# Greasy Pocket, Charged Rim: Worked Variants on a Synthase Surface

How does one small protein surface satisfy a greasy hollow and a ring of charges at once? That is the problem this site poses. Aromatic and aliphatic side chains form a water-shy patch, while lysines, arginines and a few acids crowd its edges. A binder must bury oil in the middle and place polar or charged groups correctly around it.

The target is holo-[acyl-carrier-protein] synthase from an unclassified candidate division Zixibacteria, an enzyme family that attaches the phosphopantetheine arm to acyl carrier protein. The binder is a nanobody, numbered sequentially along the chain shown. Every structure and outcome here is computed; nothing was measured.

Target sequence: MIYSIGIDLIETDRVKKALEKWGDSFVDKILTPEEKKIFDTKEIKAPFLAGRFACKEAVIKALGEFLTERVPFRRIEILNDRYGKPVVSLDKTVLEKVPGKKIMISLTHERTMASAVAILTGE

Starting nanobody: QVQLVESGGGLVQSGDSLRLSCTASGRTSGLLFMGWYRQAPGKRRELVADIAIFGSTRYADSVKGRFTISRDNTKDTVYLQMNSLKPEDTAVYYCNALDEFGLHQYWGKGTQVTVSS

Predicted starting complex, target first:
């Protein structure tokens, strides 16, 4: 069953400017430690960060009315499974608000933009 | 530590408009999100709207098309334009922001909005 859908779109150049201005302090607000390890391997960092920002915002939008407060981006983790597919993991405090539900995501980049969709599903 | 100060609340009639503002001060560099929540007597605090540092917005269904959130990142200020106000919009409106690696919620003291019929 599909309960909700969230979408987000972000200009990569705006993320690049913020990264230049605030550096790691900005990154640490967005990425978990495990995501930071991946980020550190990227030759071109802004698109990766923009993608994660868009994904996490889309996730928060999909969780929408189940939340009583803003969920920090660091409570949402996006890593790849053994096949390279992005998978969302939610912190326990977030999962407790949506028992029996899952988030599925898709992410794409196009030249200057990152876009993501998140779908809240359940059995 | 971040301090949030709201302004712009008041008593208005149904159909009127109000503009709320909230300014963040203290350790405010790069606030990813600022937003507005409201709480009516006997109800839980609920999201009204929030806005990301890069402009992405969220709105509660009950306010879509009537309320508009915006922010001025040079002043660390978030605005809520509330049009076509209804009595059910009556609540204390709280400004919200995240800091401390985006993990800590900061709240203003709130501003009362009262909409009479």

On the target, V15, A18, W22, F26, F53 and F73 supply much of the grease. R14, K29, K61, R70, R74 and R75 bring positive charge, and D8, D28, E57 and E69 bring negative charge. Each variant below is compared with the reference, the best design so far.

## D99Y

Q: In the starting design, D99 in CDR3 forms a salt bridge with the target's K29. What happens when this acid becomes a tyrosine?

A: The variant scores below the reference, which stays in place. Y99 hardly contacts K29, and the backbone H-bonds from S29 and G30 to K29 disappear too. Tyrosine has no negative charge to offer the lysine, a likely part of the cost.

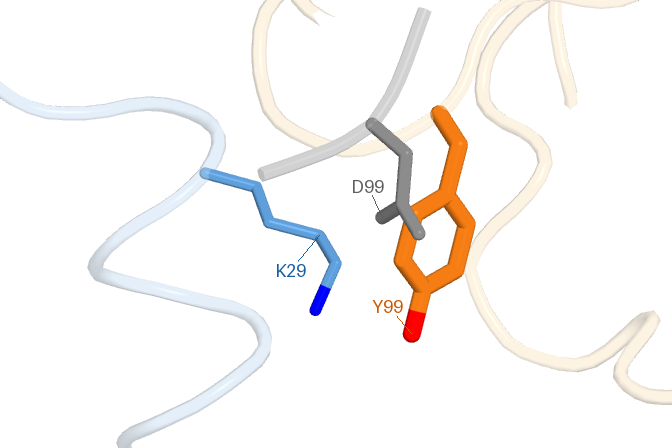
Close-up of D99Y with the target's K29; the old side chain is gray, the new one orange and the target blue. In every panel, a dashed line is a polar contact in that particular model; only those that persist from model to model count as bonds in the text.

## L32P

Q: L32 in CDR1 lies against F26, K29 and I30 of the target. Can proline do its job?

A: No: the variant scores far below the reference and is dropped. P32 still meets K29 and gains F73, but F26 and I30 are lost. The smaller proline probably fills the greasy surface less well.

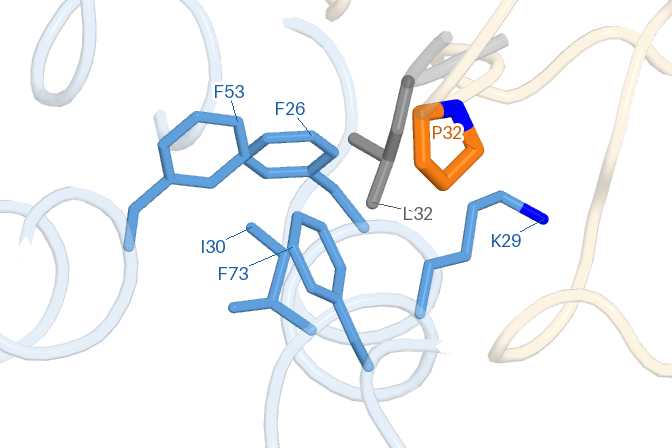
Close-up of L32P with the target's F26, K29, I30, F53 and F73.

## Q105H

Q: Q105, late in CDR3, rests on E69, and its side chain H-bonds to the backbone of R70. What does histidine change?

A: This variant scores above the reference and replaces it. H105 keeps both interactions and also packs against R70. Histidine can H-bond while offering a flat aromatic face, which may explain the gain. Elsewhere, E100 reaches K29, while D99 loses its salt bridge to K29. That bridge is evidently not indispensable in every context.

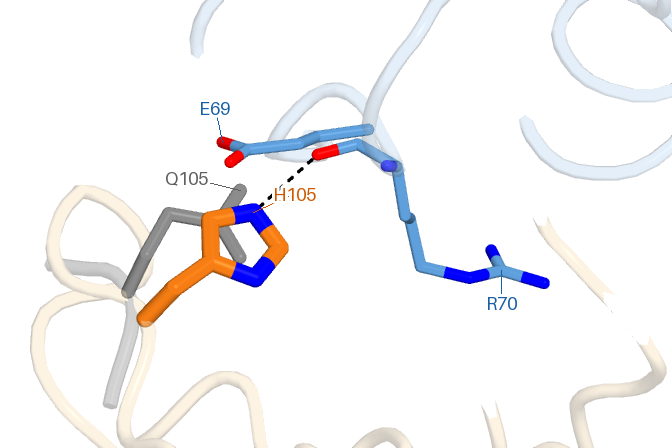
Close-up of Q105H with the target's E69 and R70.

## D50Y

Q: D50 in CDR2 forms a salt bridge with R70, although it also sits near the like-charged E57. Would a neutral, larger tyrosine be preferable?

A: The variant falls far below the reference, which is kept. The model no longer places the binder reliably, so there are no new contacts to interpret. Losing the acid that pairs with R70 is a plausible cause.

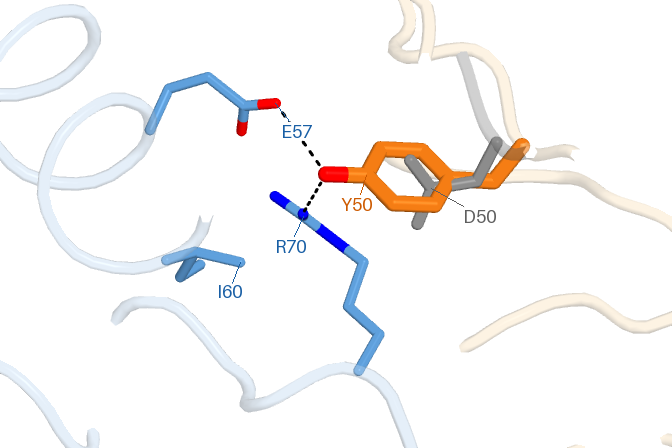
Close-up of D50Y with the target's E57, I60 and R70.

## F33H

Q: F33 in CDR1 packs against R70 and F73. What if this purely greasy ring becomes histidine?

A: The variant scores above the reference and takes its place. H33 still packs on R70 and F73, and now H-bonds to E57 and R70. A ring that is both aromatic and polar seems to suit a spot where grease meets charge.

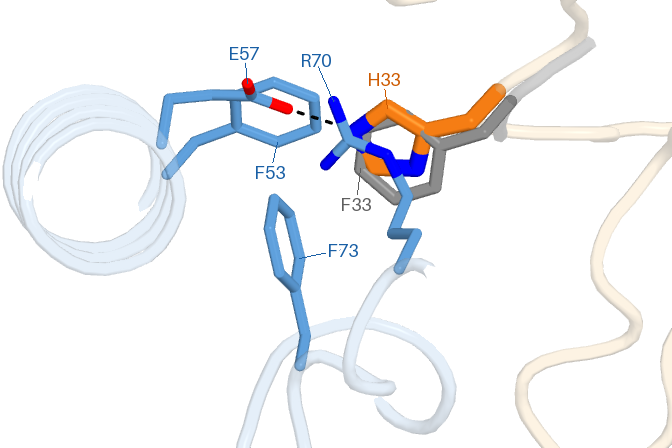
Close-up of F33H with the target's F53, E57, R70 and F73.

## I53F

Q: I53 in CDR2 touches W22 and F53, two aromatic residues of the target. Does an aromatic partner improve on isoleucine?

A: It scores below the reference, so isoleucine stays. F53 of the binder keeps W22 but loses the target's own F53. The bulkier ring probably fits this space less well.

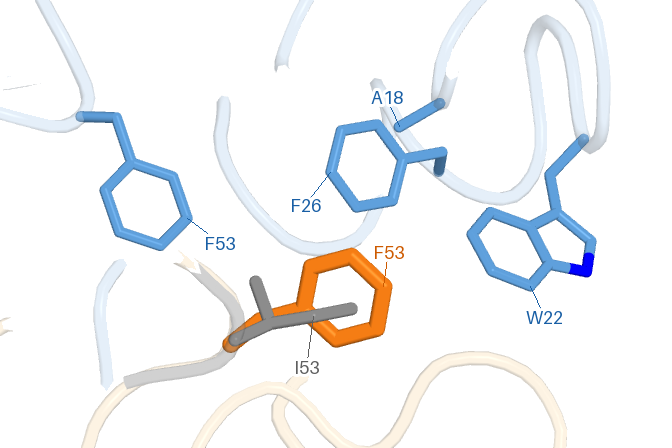
Close-up of I53F with the target's A18, W22, F26 and F53.

## L103E

Q: L103 in CDR3 packs on P72, with arginines nearby. What does a negatively charged side chain do here?

A: The variant scores above the reference and becomes the new one. E103 still packs on P72 and adds a salt bridge with R75. Opposite charges meeting at the rim are the likely benefit. Nearby, F101 exchanges its contact with K29 for one with R74.

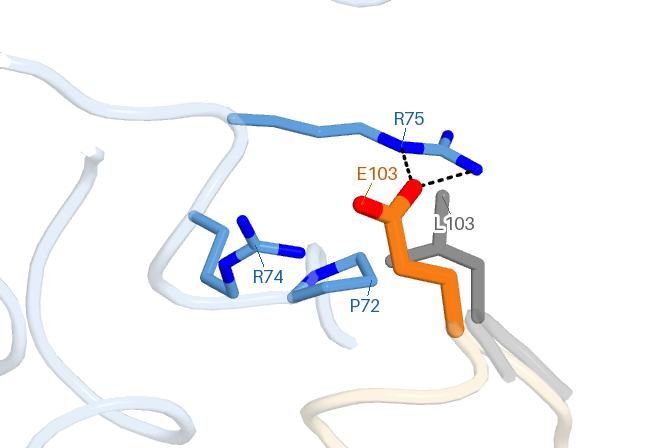
Close-up of L103E with the target's P72, R74 and R75.

## I53F on the newer reference

Q: The reference now carries H33, E103 and H105. I53 still packs on W22 and F53, and its backbone H-bonds to R14. Does phenylalanine fare differently in this setting?

A: It again scores below the reference and is set aside. The new ring touches W22 only; the contact with F53 and the backbone H-bond to R14 are both gone. Excess size remains the simplest explanation.

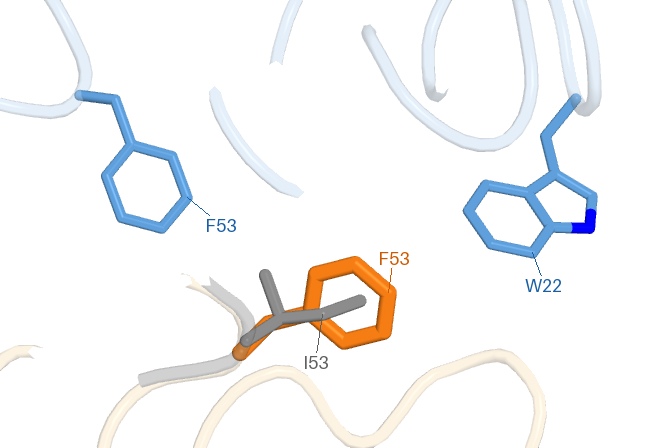
Close-up of I53F in the newer reference, with the target's W22 and F53.

## A52G

Q: A52 in CDR2 makes one small contact, with F53 of the target. What is lost if glycine removes the side chain?

A: Very little, it appears: the variant scores level with the reference, which is retained. G52 has only a marginal contact with E57. S56 shifts from H-bonding K61 to packing on E57. Alanine's small methyl group probably contributes little.

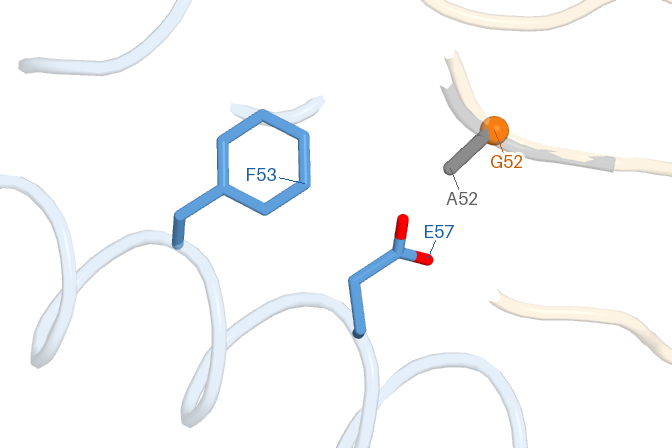
Close-up of A52G with the target's F53 and E57.

## A52P

Q: What if that same A52, resting on F53, becomes proline instead?

A: The score drops far below the reference, and alanine stays. P52 packs on E57 rather than F53. Further away, Y37 loses its contact with E69 and its H-bond to the backbone of R70. Proline's rigid ring may disturb how the loop sits.

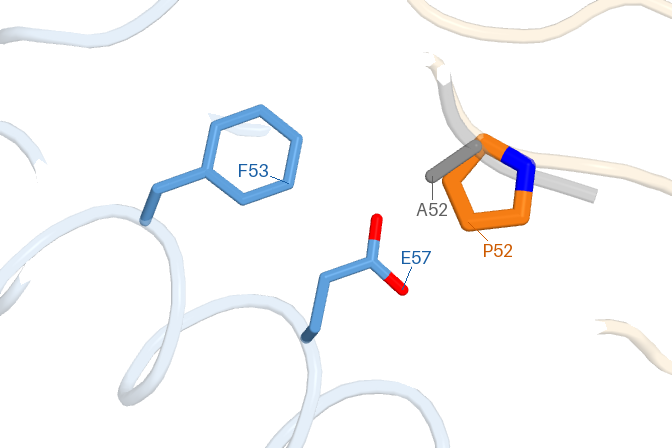
Close-up of A52P with the target's F53 and E57.

## F101D

Q: F101 in CDR3 packs between D28 and R74, an acid and a base. Could an aspartate serve here?

A: It scores about the same as the reference, so it is not carried forward. D101 forms a salt bridge with K29, and its backbone H-bonds to R74. E103 also gains a salt bridge with R74. The new charge pairing may simply offset the lost aromatic packing.

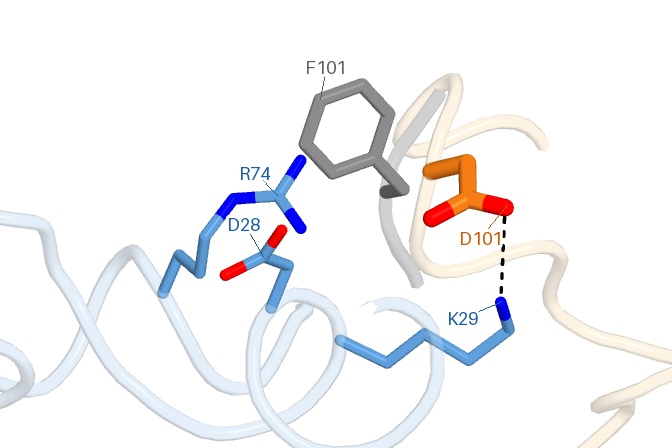
Close-up of F101D with the target's D28, K29 and R74.

## H104K

Q: H104 in CDR3 has no steady contact with the target. Does a lysine find one?

A: It does not, and the variant scores level with the reference, which stands. K104 makes no steady contact either, in keeping with a side chain that takes little part in the interface.

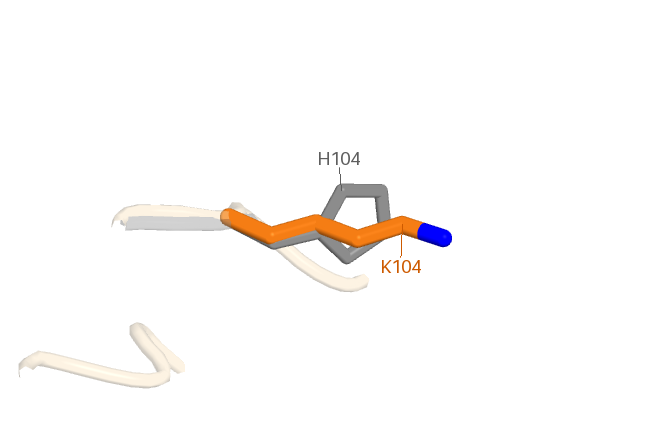
Close-up of H104K, with no target residue close enough to be drawn.

## F101E

Q: With F101 still packing on D28 and R74 in the reference, what does the longer acid, glutamate, do?

A: Again there is no real difference in score, and F101 remains. E101 packs on K29 but shows no salt bridge, and D28 and R74 are released. L32 picks up a contact with F53. The contacts do not clearly show what compensates for the lost ring.

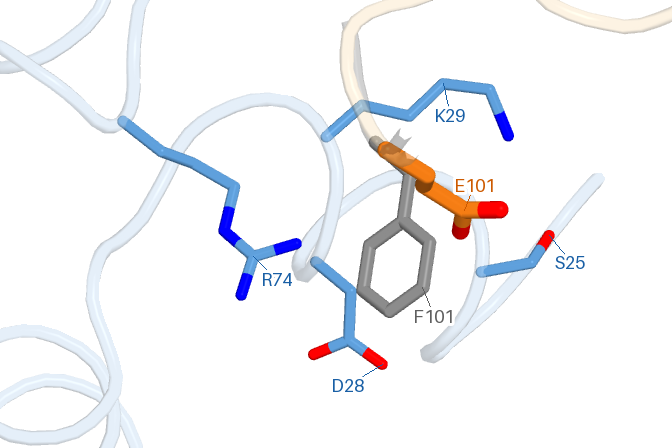
Close-up of F101E with the target's S25, D28, K29 and R74.

## F54L

Q: F54 in CDR2 is buried among I10, R14, V15, A18, F26 and F53, and its backbone H-bonds to R14. Is the aromatic ring essential?

A: Apparently not: leucine scores on a par with the reference, though it is not adopted. L54 keeps I10, R14, F26, F53 and the backbone H-bond, giving up V15 and A18. It is smaller but still greasy, which probably preserves most of the fit.

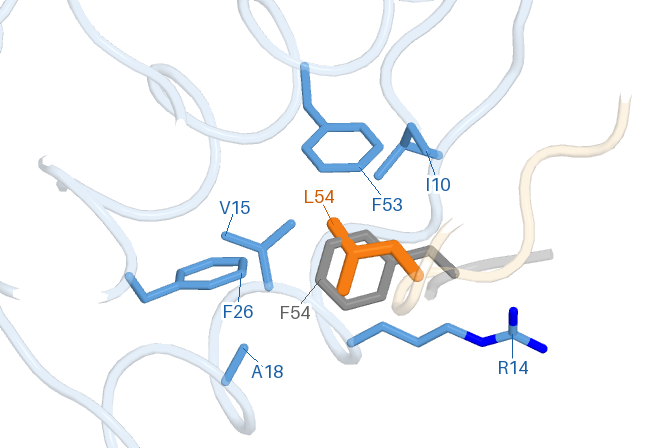
Close-up of F54L with the target's I10, R14, V15, A18, F26 and F53.

## G30N

Q: G30 in CDR1 meets K29 only through a backbone H-bond. Does an asparagine side chain add anything?

A: The score hardly moves, and glycine stays. N30 H-bonds to K29 and packs on it. The added polar contact seems to bring no net predicted gain, and the contacts do not say why.

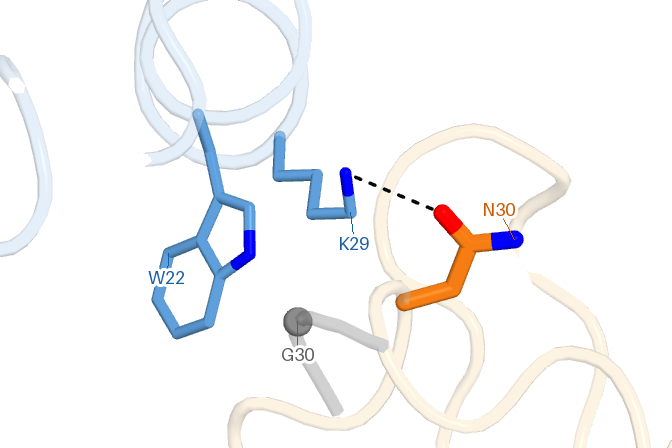
Close-up of G30N with the target's W22 and K29.

## F54K

Q: Return to F54, surrounded by I10, V15, A18, F26 and F53, with R14 alongside. What if it carries a positive charge?

A: The variant scores far below the reference, which is kept. The model finds no dependable placement, so new contacts cannot be read. A charged lysine is poorly suited to a greasy pocket, especially beside an arginine.

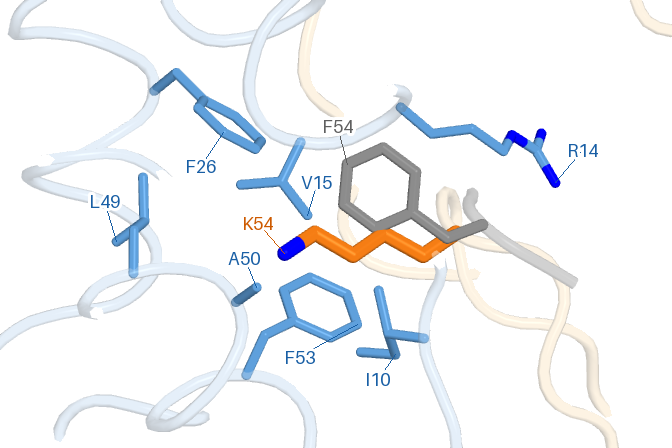
Close-up of F54K, laid onto the earlier design's pose, with the target's I10, R14, V15, F26, L49, A50 and F53.

## The best design

The best design is the reference carrying F33H, L103E and Q105H. It scores far above the starting nanobody, and its interface is modelled with confidence.

Final sequence: QVQLVESGGGLVQSGDSLRLSCTASGRTSGLLHMGWYRQAPGKRRELVADIAIFGSTRYADSVKGRFTISRDNTKDTVYLQMNSLKPEDTAVYYCNALDEFGEHHYWGKGTQVTVSS

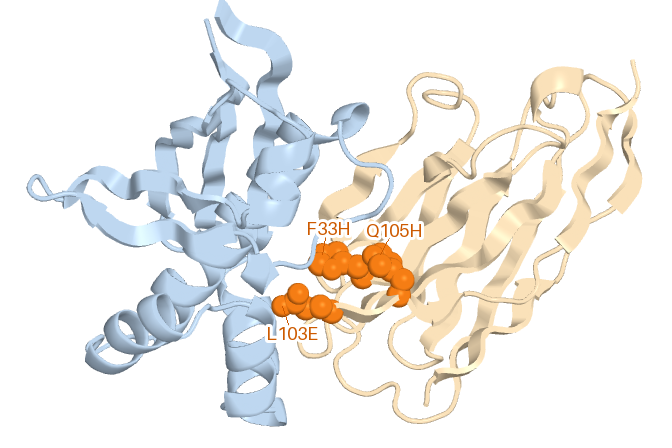
The whole final complex, with the target pale blue, the binder pale orange and the side chains that differ from the start shown as orange spheres.

## What this target wants from a binder

The predictions favor a greasy CDR2 tip. Position 54 should be large and hydrophobic: phenylalanine and leucine score alike, while lysine fails badly. Position 53 favors isoleucine over phenylalanine in both settings tried. Position 52 should stay small, since alanine and glycine score alike but proline does not. In CDR1, L32 suits its greasy neighbors much better than proline does.

Around this core, the predictions favor polar groups matched to their partners. D50 pairs with R70, and tyrosine there is costly. H33 combines packing with H-bonds to E57 and R70, H105 does similar work at E69 and R70, and E103 answers R75. D99 outscores tyrosine in the starting design, but its bridge to K29 vanishes in a better-scoring variant, so its role is less certain.

Some positions look forgiving: 101 accepts phenylalanine, aspartate or glutamate, 30 accepts glycine or asparagine, and 104 accepts histidine or lysine. What to avoid is clearer: prolines at 32 and 52, a charge in the pocket at 54, and extra bulk at 53. Whether any of these designs truly binds remains unknown.